The target is a cysteine methyltransferase from Gammaproteobacteria, possibly a single domain of it: MEPTKDQKIWQVVLLIPAGKVASYGQVADMAGLGRQARYIGRALGKLPPGHSVPWYRVLRSNGQIAFPEGSPTFLKQKELLEQEGVEVISGKVQMRQFRWQP

The starting binder is a nanobody (VHH): EVQLLESGGGEVQPGGSLRLSCAASGFTVSSSLMSWYRQAPGKQREWVSIIALMGYTKYAESVKGRFTISRDNAKNTLYLQMSSLRAEDTAVYYCARLNLETLKIGSDEGHYWGQGTLVTVKP

The predicted pose of the binder on its target:
């Protein structure tokens, strides 16, 4: 049985190491979806409770957290990244330093 | 009728090497999230390594640089090449197809498991 697009995306994100990040476009490419990065956010929104998928390690290509600054989800993502040693300054991560290069 | 059949375990001296195999039937290894786990006597089962359908791999810190997960899609078989073996690597090693519905590593509700193969590293 072929995995769904969601499952392909989830598998890629599951592999991002602690302390590293990936862009939505990078995840889409690695999942075999080409440049269709818009599906990544929807797929991550469908994660089942209790999952091990580190959704918070996924950022815009410029390193920006994609949620509105100050929102509950923004603050949670920032906190989780900082717990792993990923510095977040003005809502951005330095992708040159932290981007996952598998 | 998913089946996972591990083989290749045995006794080995410290510093030695073994290759574990996991023959799969009832599903396609190349389309699955496949993993090795191990359980030492008296300990909880722990995750060792994972290979995803695109060939990306990840390893537990305790085995990085010593173990290599791979697969042979033509034979529908998963492998774990173990080298530089240590006494703490003694365990029953399990092949698993991870459940994509739960997405939990380490605990494992709904995963498919083999029966395991024993690896003993002599003191």
């Amino acid at each position: 049985m072929e995995p769904t697009k969601d499952q392909k995306i989830w598998q890629v994100v599951l592999l991002i190491p602690a302390g590293k990040v990936a862009s939505y476009g990078q995840v889409a490419d690695m999942a075999g979806l080409g440049r269709q990065a818009r599906y990544i956010g929807r797929a991550l929104g469908k994660l089942p409770p209790g999952h091990s998928v580190p959704w918070y390690r996924v950022l815009r290509s410029n390193g920006q957290i994609a949620f509105p600054e100050g929102s509950p989800t923004f603050l949670k993502q920032k906190e989780l990244l900082e717990q792993e040693g990923v510095e977040v300054i003005s809502g951005k991560v330095q992708m040159r330093q932290f981007r996952w290069q598998p | 009728e998913v089946q996972l059949l591990e083989s290749g375990g045995g006794e080995v001296q410290p510093g030695g090497s073994l290759r574990l195999s996991c023959a799969a039937s009832g599903f396609t290894v190349s389309s699955s999230l496949m993993s090795w786990y191990r359980q030492a006597p008296g300990k909880q089962r722990e995750w060792v390594s994972i290979i995803a359908l695109m060939g990306y791999t990840k390893y537990a810190e305790s085995v990085k640089g010593r173990f290599t997960i791979s697969r042979d899609n033509a034979k529908n078989t998963l492998y774990l090449q173990m080298s530089s073996l240590r006494a703490e690597d003694t365990a029953v090693y399990y092949c698993a197809r991870l459940n994509l519905e739960t997405l939990k590593i380490g605990s494992d509700e709904g995963h498919y498991w083999g029966q395991g193969t024993l690896v003993t590293v002599k003191p």

Numbering runs sequentially along each chain, with no antibody scheme. Every structure and outcome here is computed; none comes from measurement.

The site centres on a target helix carrying Gln7, Trp10, Gln11, Leu14 and Leu15, with the target's N-terminus and its Pro48 to Val53 loop nearby. The nanobody's CDR2 lies against the helix and reaches target Pro3, Met30 and Pro102. CDR1 rests on target Gln11 through Leu33, and CDR3 spans the helix and the loop. Each round modifies the best design so far, and its edits are kept only if they improve on it.

Round 1 makes K58E and L100D, and our model suggests that they hinder recognition of the target. Binder Lys58, in CDR2, hydrogen-bonds to the backbone of target Leu14 and lies against Leu15, while binder Leu100, in CDR3, rests on target Gln7. With target Arg57 close to the lysine, reversing the charge looks attractive. Glutamate cannot donate a hydrogen bond to a backbone carbonyl, though, which may outweigh any electrostatic gain. The variant has no reliable pose, so this is an inference from the old contacts.

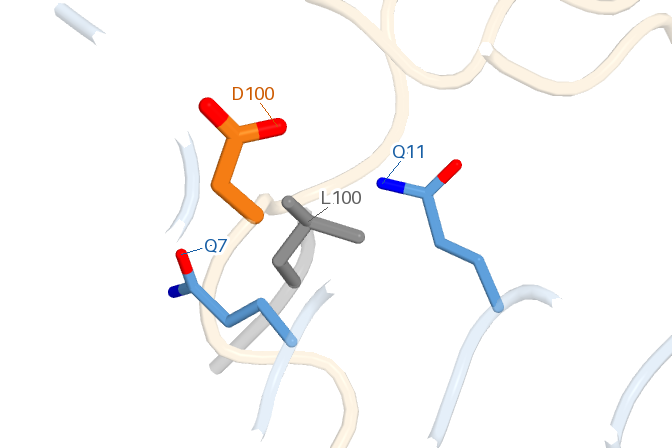
L100D laid onto the earlier pose near target Gln7 and Gln11, with the old side chain gray, the new one orange and target residues blue. Each close-up shows one of several predicted models, with close polar atoms joined by dashes; the text counts only contacts that most of the models share.

Round 2 pairs A52K with K104F. Versus the best design so far, it is predicted to bind worse. Binder Ala52 sits against target Leu15, and binder Lys104 against target Gly50. The model cannot place the variant with confidence. A long, charged lysine may fit poorly where a methyl group meets the helix, but the phenylalanine could also contribute.

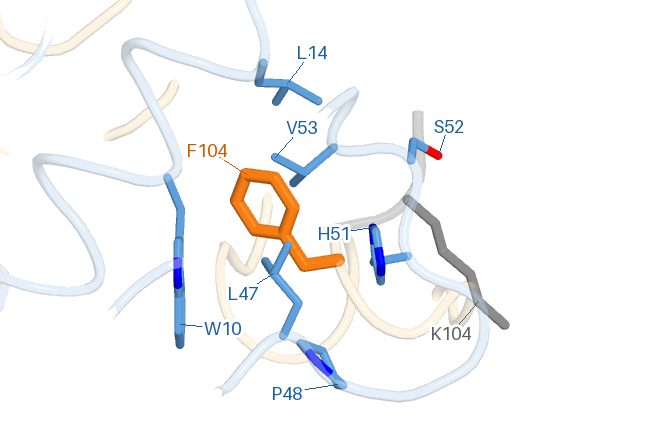
K104F overlaid on the earlier pose, with target Trp10, Pro48, His51 and Ser52.

Round 3 combines L33K, L53K and L103I, and the likely effect is that predicted binding gets weaker. Binder Leu33 and Leu53 both touch target Gln11, with Leu53 also covering target Pro3. Binder Leu103 nestles among target Trp10, Pro48 and Val53, and its backbone pairs with that of target Ser52. No dependable pose emerges. Putting lysines into packed positions is plausibly costly, so the milder isoleucine swap cannot be judged separately.

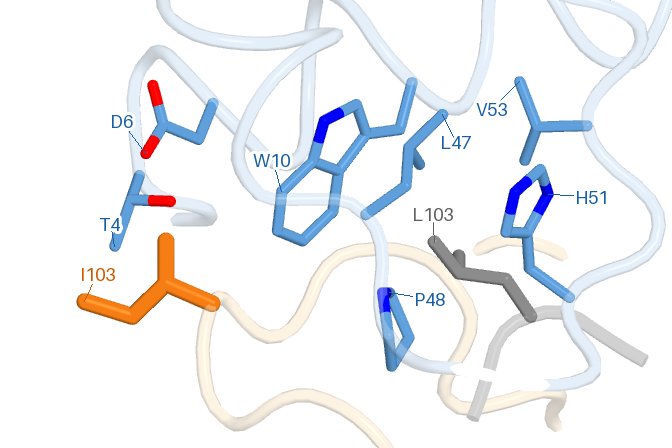
L103I set on the earlier pose among target Trp10, Pro48 and Val53.

Round 4 brings K58V, L103R and H111Y, which our model suggests impair recognition. Valine cannot make the hydrogen bond that binder Lys58 offers the target backbone, and arginine brings charge to the hydrophobic patch under binder Leu103. Binder His111, in CDR3, has no lasting target contact. That makes the first two edits the likelier causes, although the new contacts cannot be modelled reliably.

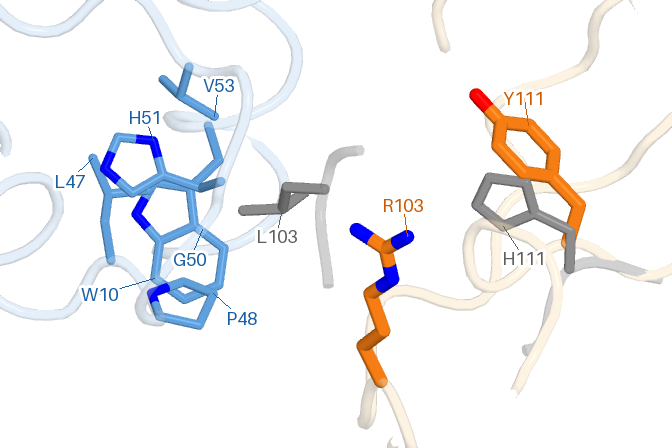
L103R and H111Y laid onto the earlier pose, with target Trp10, Pro48, His51 and Val53.

Round 5 tries L33E, L100Q and L103G. Compared with the best design so far, this variant is expected to bind worse. Each edit removes a binder leucine that lies against the target helix, at Gln11, Gln7 and Trp10 respectively, and glycine leaves no side chain at all. The model finds no convincing complex, perhaps because so much nonpolar surface is gone.

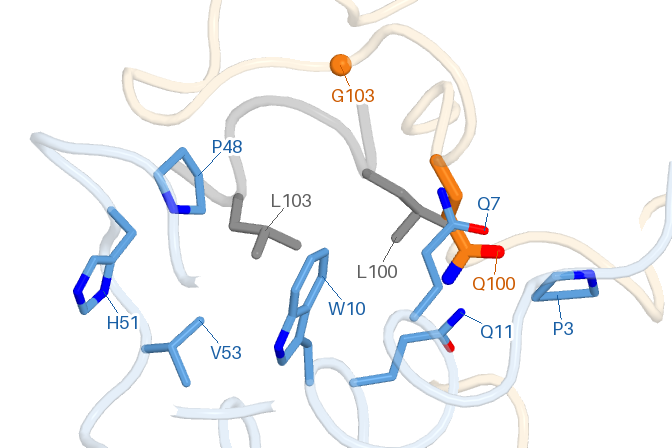
L103G and L100Q overlaid on the earlier pose, beside target Gln7, Trp10 and Val53.

Round 6 makes S31D and K104S, and the likely effect is that modelled binding gets neither stronger nor weaker. Binder residue 31, in CDR1, only grazes the target's N-terminus as either serine or aspartate. Binder Ser104 trades the lysine's contact with target Gly50 for a hydrogen bond to target Ser52. Both positions seem to tolerate change, but the new bond brings no clear gain, and neither edit is kept.

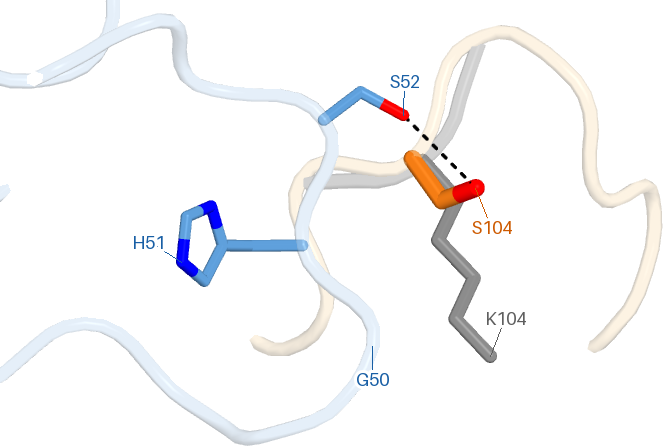
K104S beside target Gly50, His51 and Ser52.

Round 7 pairs K58V with L100S. Our model suggests that the pair hinders recognition, and it offers no trustworthy pose. Binder Leu103 is intact this time, so keeping it is evidently not enough. The loss could come from removing the lysine's bond to the backbone of target Leu14, from shrinking the side chain that covers target Gln7, or from both.

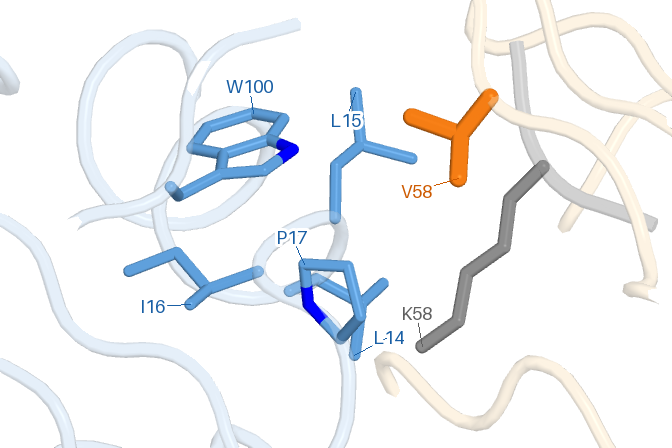
K58V with target Leu14, Leu15, Ile16 and Pro17.

Round 8 puts T102I and L103Y into CDR3. Versus the best design so far, the result is predicted to bind worse. Binder Thr102 only brushes target Pro48 and His51, whereas binder Leu103 is well seated against target Trp10 and Val53. Tyrosine may be too large or too polar at its tip for that spot, though the pose is too uncertain to show it.

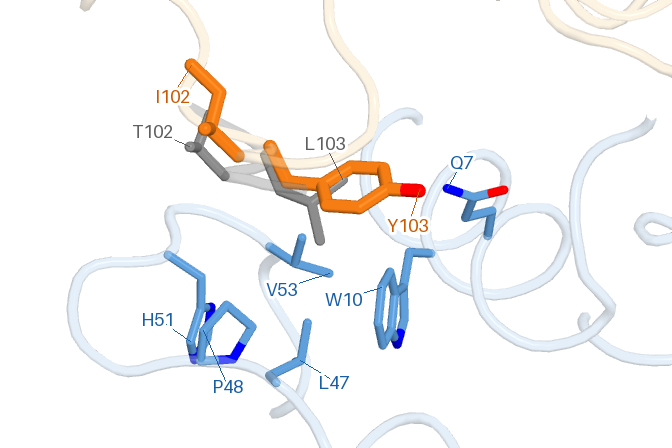
L103Y and T102I near target Trp10, Pro48, His51 and Val53.

Round 9 combines S31I, L103H and K104A, and the likely effect is weaker predicted binding. No well-defined complex is found. Since binder positions 31 and 104 accept other changes in round 6, suspicion falls on the histidine, a polar ring replacing the leucine that covers target Trp10, Pro48 and Val53.

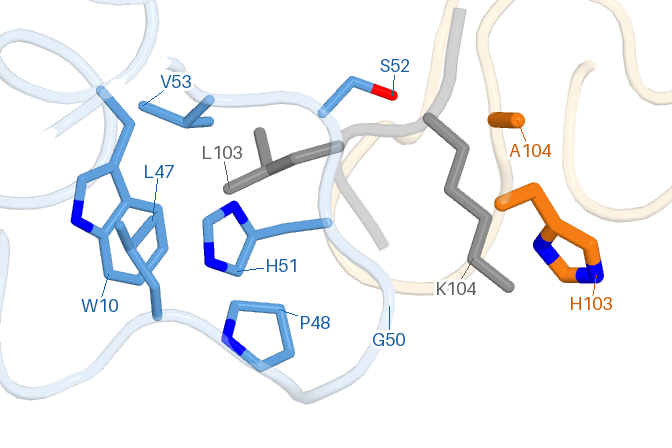
L103H and K104A set on the earlier pose, with target Trp10, Gly50, Ser52 and Val53.

Round 10 makes I50L, Y56W and K58N in CDR2, and our model suggests that they hamper recognition. Binder Ile50 lightly touches target Leu15, and binder Tyr56 lies on target Met30 and Pro102. Tryptophan needs more room than tyrosine, and asparagine may be too short to reach the target backbone as lysine does. Without a dependable pose, these possibilities cannot be separated.

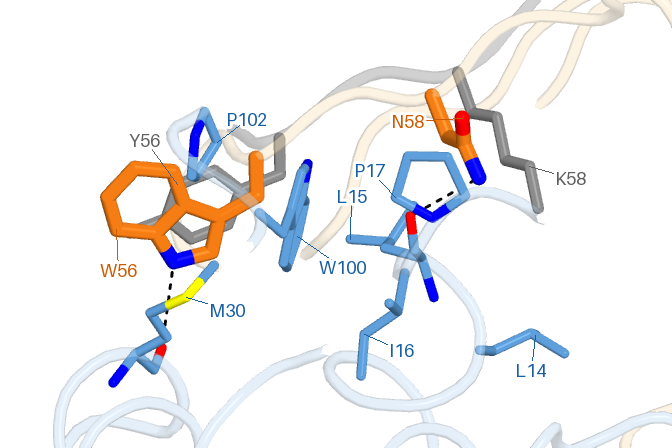
Y56W and K58N with target Leu14, Leu15, Met30 and Pro102.

Round 11 pairs I50L with Y56F. Against the best design so far, it is expected to bind worse. Both edits are conservative: one moves a side-chain branch near target Leu15, and the other removes a hydroxyl near target Met30 and Pro102. Even so, the model no longer settles on a pose. The old contacts do not explain this, as the tyrosine shows no hydrogen bond to the target.

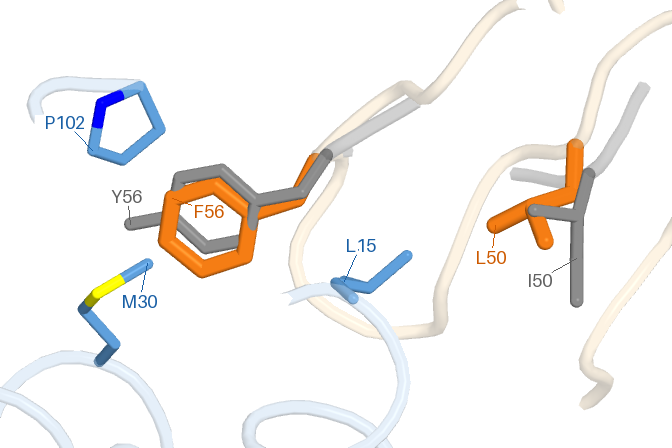
Y56F and I50L beside target Leu15, Met30 and Pro102.

Round 12 makes A52N and L53I, and the likely effect is that predicted binding gets much stronger. Binder Asn52 keeps alanine's contact with target Leu15 and adds hydrogen bonds to both the backbone and side chain of target Gln11. Binder Ile53 retains the contact with target Pro3 and the backbone bond to target Gln11, though it no longer packs against that glutamine. Binder Leu33 and Ile50 also settle onto target Leu14 and Leu15, respectively.

A compact amide can both donate and accept hydrogen bonds, which suits a glutamine partner at close range. That is a plausible source of the gain, but the edits arrive together and share the credit. Both are carried forward.

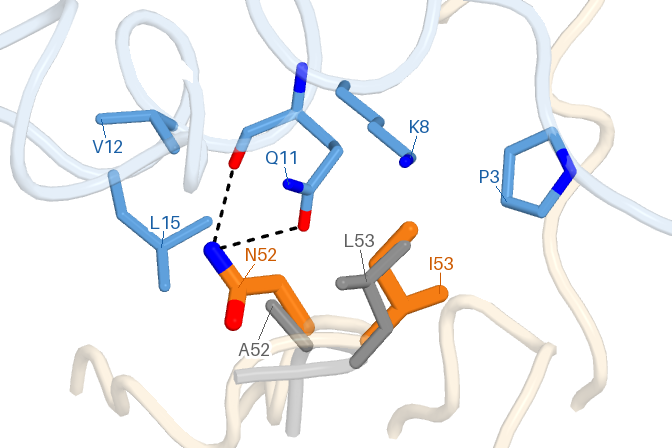
A52N and L53I against target Pro3, Gln11 and Leu15.

Round 13 tries N52L and L103R, which our model suggests severely hinder recognition. Leucine is about the size of binder Asn52 but cannot make its side-chain hydrogen bonds to target Gln11. Arginine again replaces the leucine on target Trp10 and Val53. Disturbing CDR2 and CDR3 at once may be why no credible pose remains.

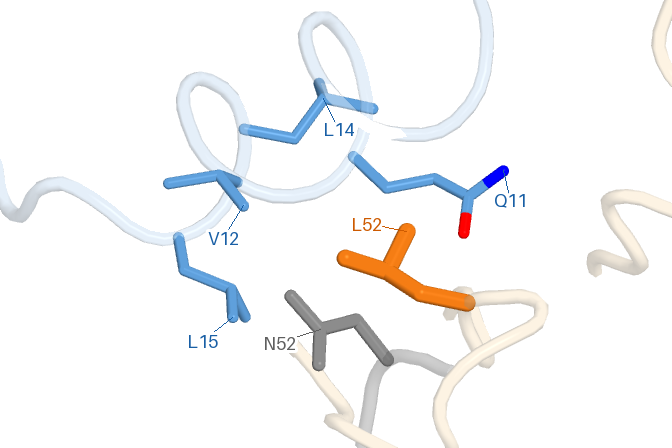
N52L with target Gln11, Val12, Leu14 and Leu15.

Round 14 combines S31N, M54Q and K104A. Versus the best design so far, it is predicted to bind better. Binder Asn31 skims the target's N-terminus, and binder Gln54, like the methionine before it, makes only light contact around target Gln11, Met30 and Ala31. Binder Ala104 touches target Gly50 less than lysine does. Elsewhere, binder Leu100 gains contact with target Pro3, while binder Asn52 loses its bond to the side chain of target Gln11. These shifts do not clearly explain the improvement. All three edits are kept.

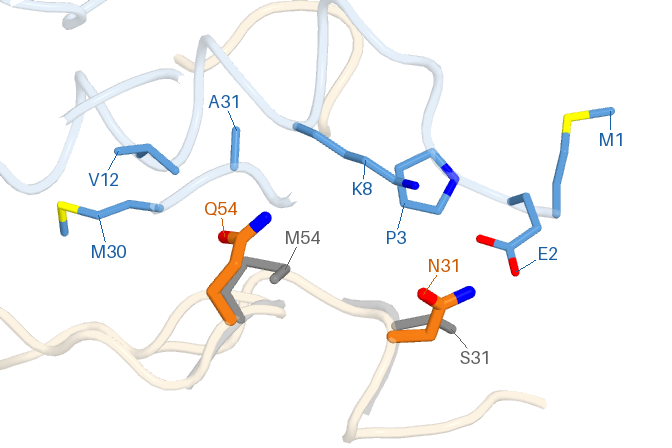
M54Q and S31N near target Met1, Pro3, Lys8, Val12 and Met30.

Round 15 makes K58Y and L103E, and the likely effect is that computed binding gets far weaker. Binder Lys58 by now hydrogen-bonds to the backbones of target Leu14 and Ile16, an arrangement that a rigid tyrosine probably cannot copy. Glutamate would place a negative charge against target Trp10 and Val53. Either could be responsible, and the variant cannot be positioned reliably.

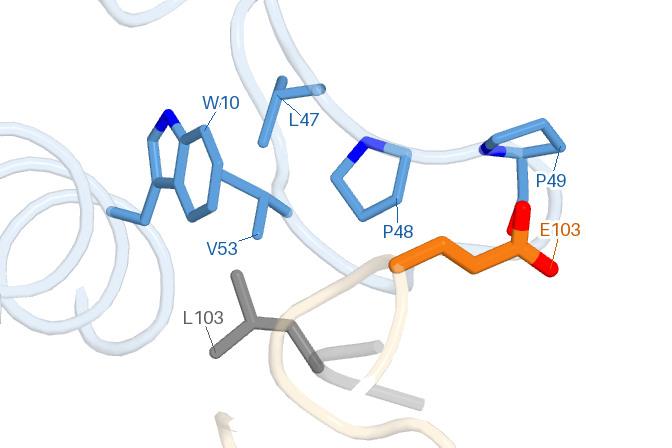
L103E laid onto the earlier pose among target Trp10, Pro48 and Val53.

Round 16 pairs V29F with I105L, and our model suggests that they enhance recognition. Binder residue 29, in CDR1, has no persistent target contact before or after. Binder Leu105, in CDR3, keeps isoleucine's backbone bond and packing with target Ser52 but gives up target Leu14. Meanwhile, binder Asn52 regains its hydrogen bond to target Gln11, and binder Gln54 forms one too. The benefit may therefore be indirect, through how the loops sit. Both edits are carried forward.

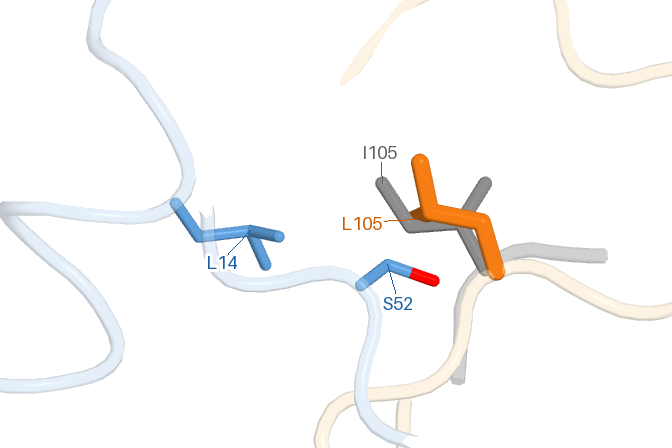
I105L with target Leu14 and Ser52.

Round 17 puts G106Y and S107T into CDR3. Compared with the best design so far, it is predicted to bind about equally well. Binder Tyr106 reaches target Ser52, which glycine does not, while residue 107 stays out of steady contact. Binder Tyr56 picks up target Trp100, but binder Lys58 loses its bond to target Ile16 and binder Leu105 stops packing against target Ser52. The gains and losses may simply cancel, and the edits are dropped.

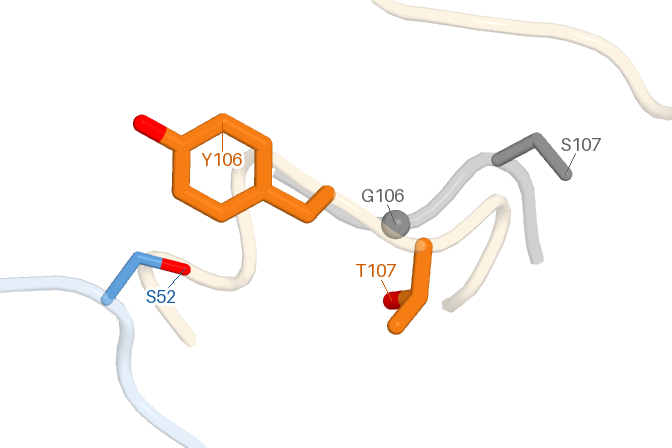
G106Y and S107T with target Ser52.

Round 18 makes Q54Y and A104E, and the likely effect is weaker predicted binding. Binder Tyr54 lies against target Lys8, Val12 and Ala31 and hydrogen-bonds to that alanine's backbone, while binder Glu104 meets target Gly50. Binder Asn31 and Leu105 also gain contacts, with target Met1 and Leu14. However, the side chain of target Gln11 loses its bonds to binder positions 52 and 54, and binder Lys58 lets go of target Ile16. Those polar contacts may be worth more than the added packing, or the new charge may carry a cost. Neither edit is kept.

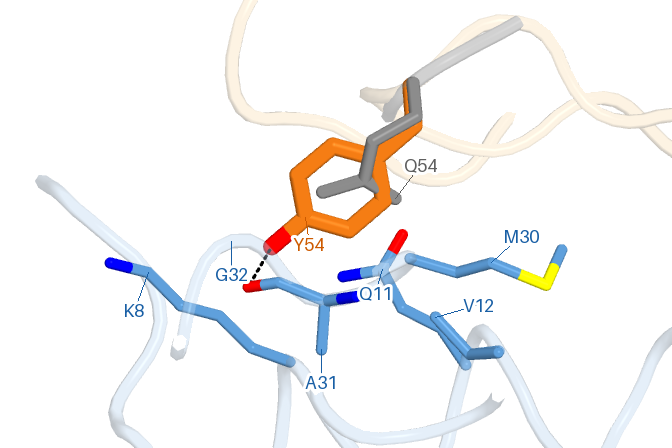
Q54Y among target Lys8, Gln11, Val12 and Ala31.

The best design overall comes from round 16 and carries V29F, S31N, A52N, L53I, M54Q, K104A and I105L. It has a confidently modelled interface and is predicted to bind far better than the start.

Its sequence is: EVQLLESGGGEVQPGGSLRLSCAASGFTFSNSLMSWYRQAPGKQREWVSIINIQGYTKYAESVKGRFTISRDNAKNTLYLQMSSLRAEDTAVYYCARLNLETLALGSDEGHYWGQGTLVTVKP

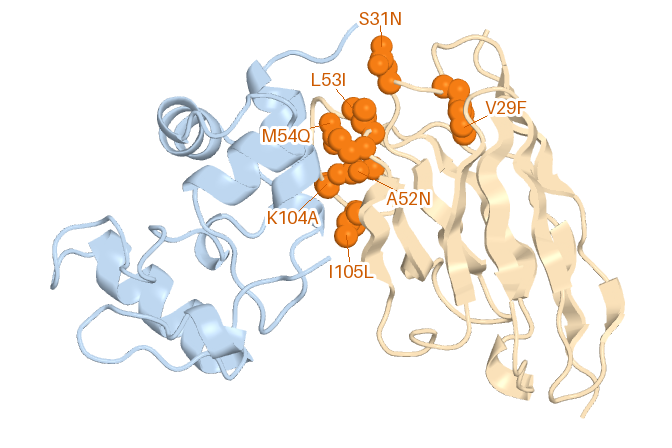
The whole final complex, with the target pale blue, the binder pale orange and side chains that differ from the start as orange spheres.

For this target, the predictions favor a CDR2 that meets target Gln11 with neutral amides, Asn52 and Gln54, backed by aliphatic Ile50 on target Leu15 and Ile53 on target Pro3. They favor keeping binder Tyr56 over target Met30 and Pro102, and binder Lys58 as a long donor to the target backbone despite nearby target Arg57. In CDR3, they favor leucine at 100 for target Pro3 and Gln7, at 103 for target Trp10 and Val53, and at 105 beside target Ser52, which hydrogen-bonds to the loop's backbone. Binder positions 31 and 104 look more forgiving, with small residues acceptable at 104.

Every round changes several residues, so the warnings apply to combinations. On the binder, the predictions disfavor variants that replace Leu103 or Lys58, put charged or polar residues at 33, 53 or 100, or place lysine or leucine at 52. They also disfavor extra packing that comes at the cost of the hydrogen bonds to target Gln11.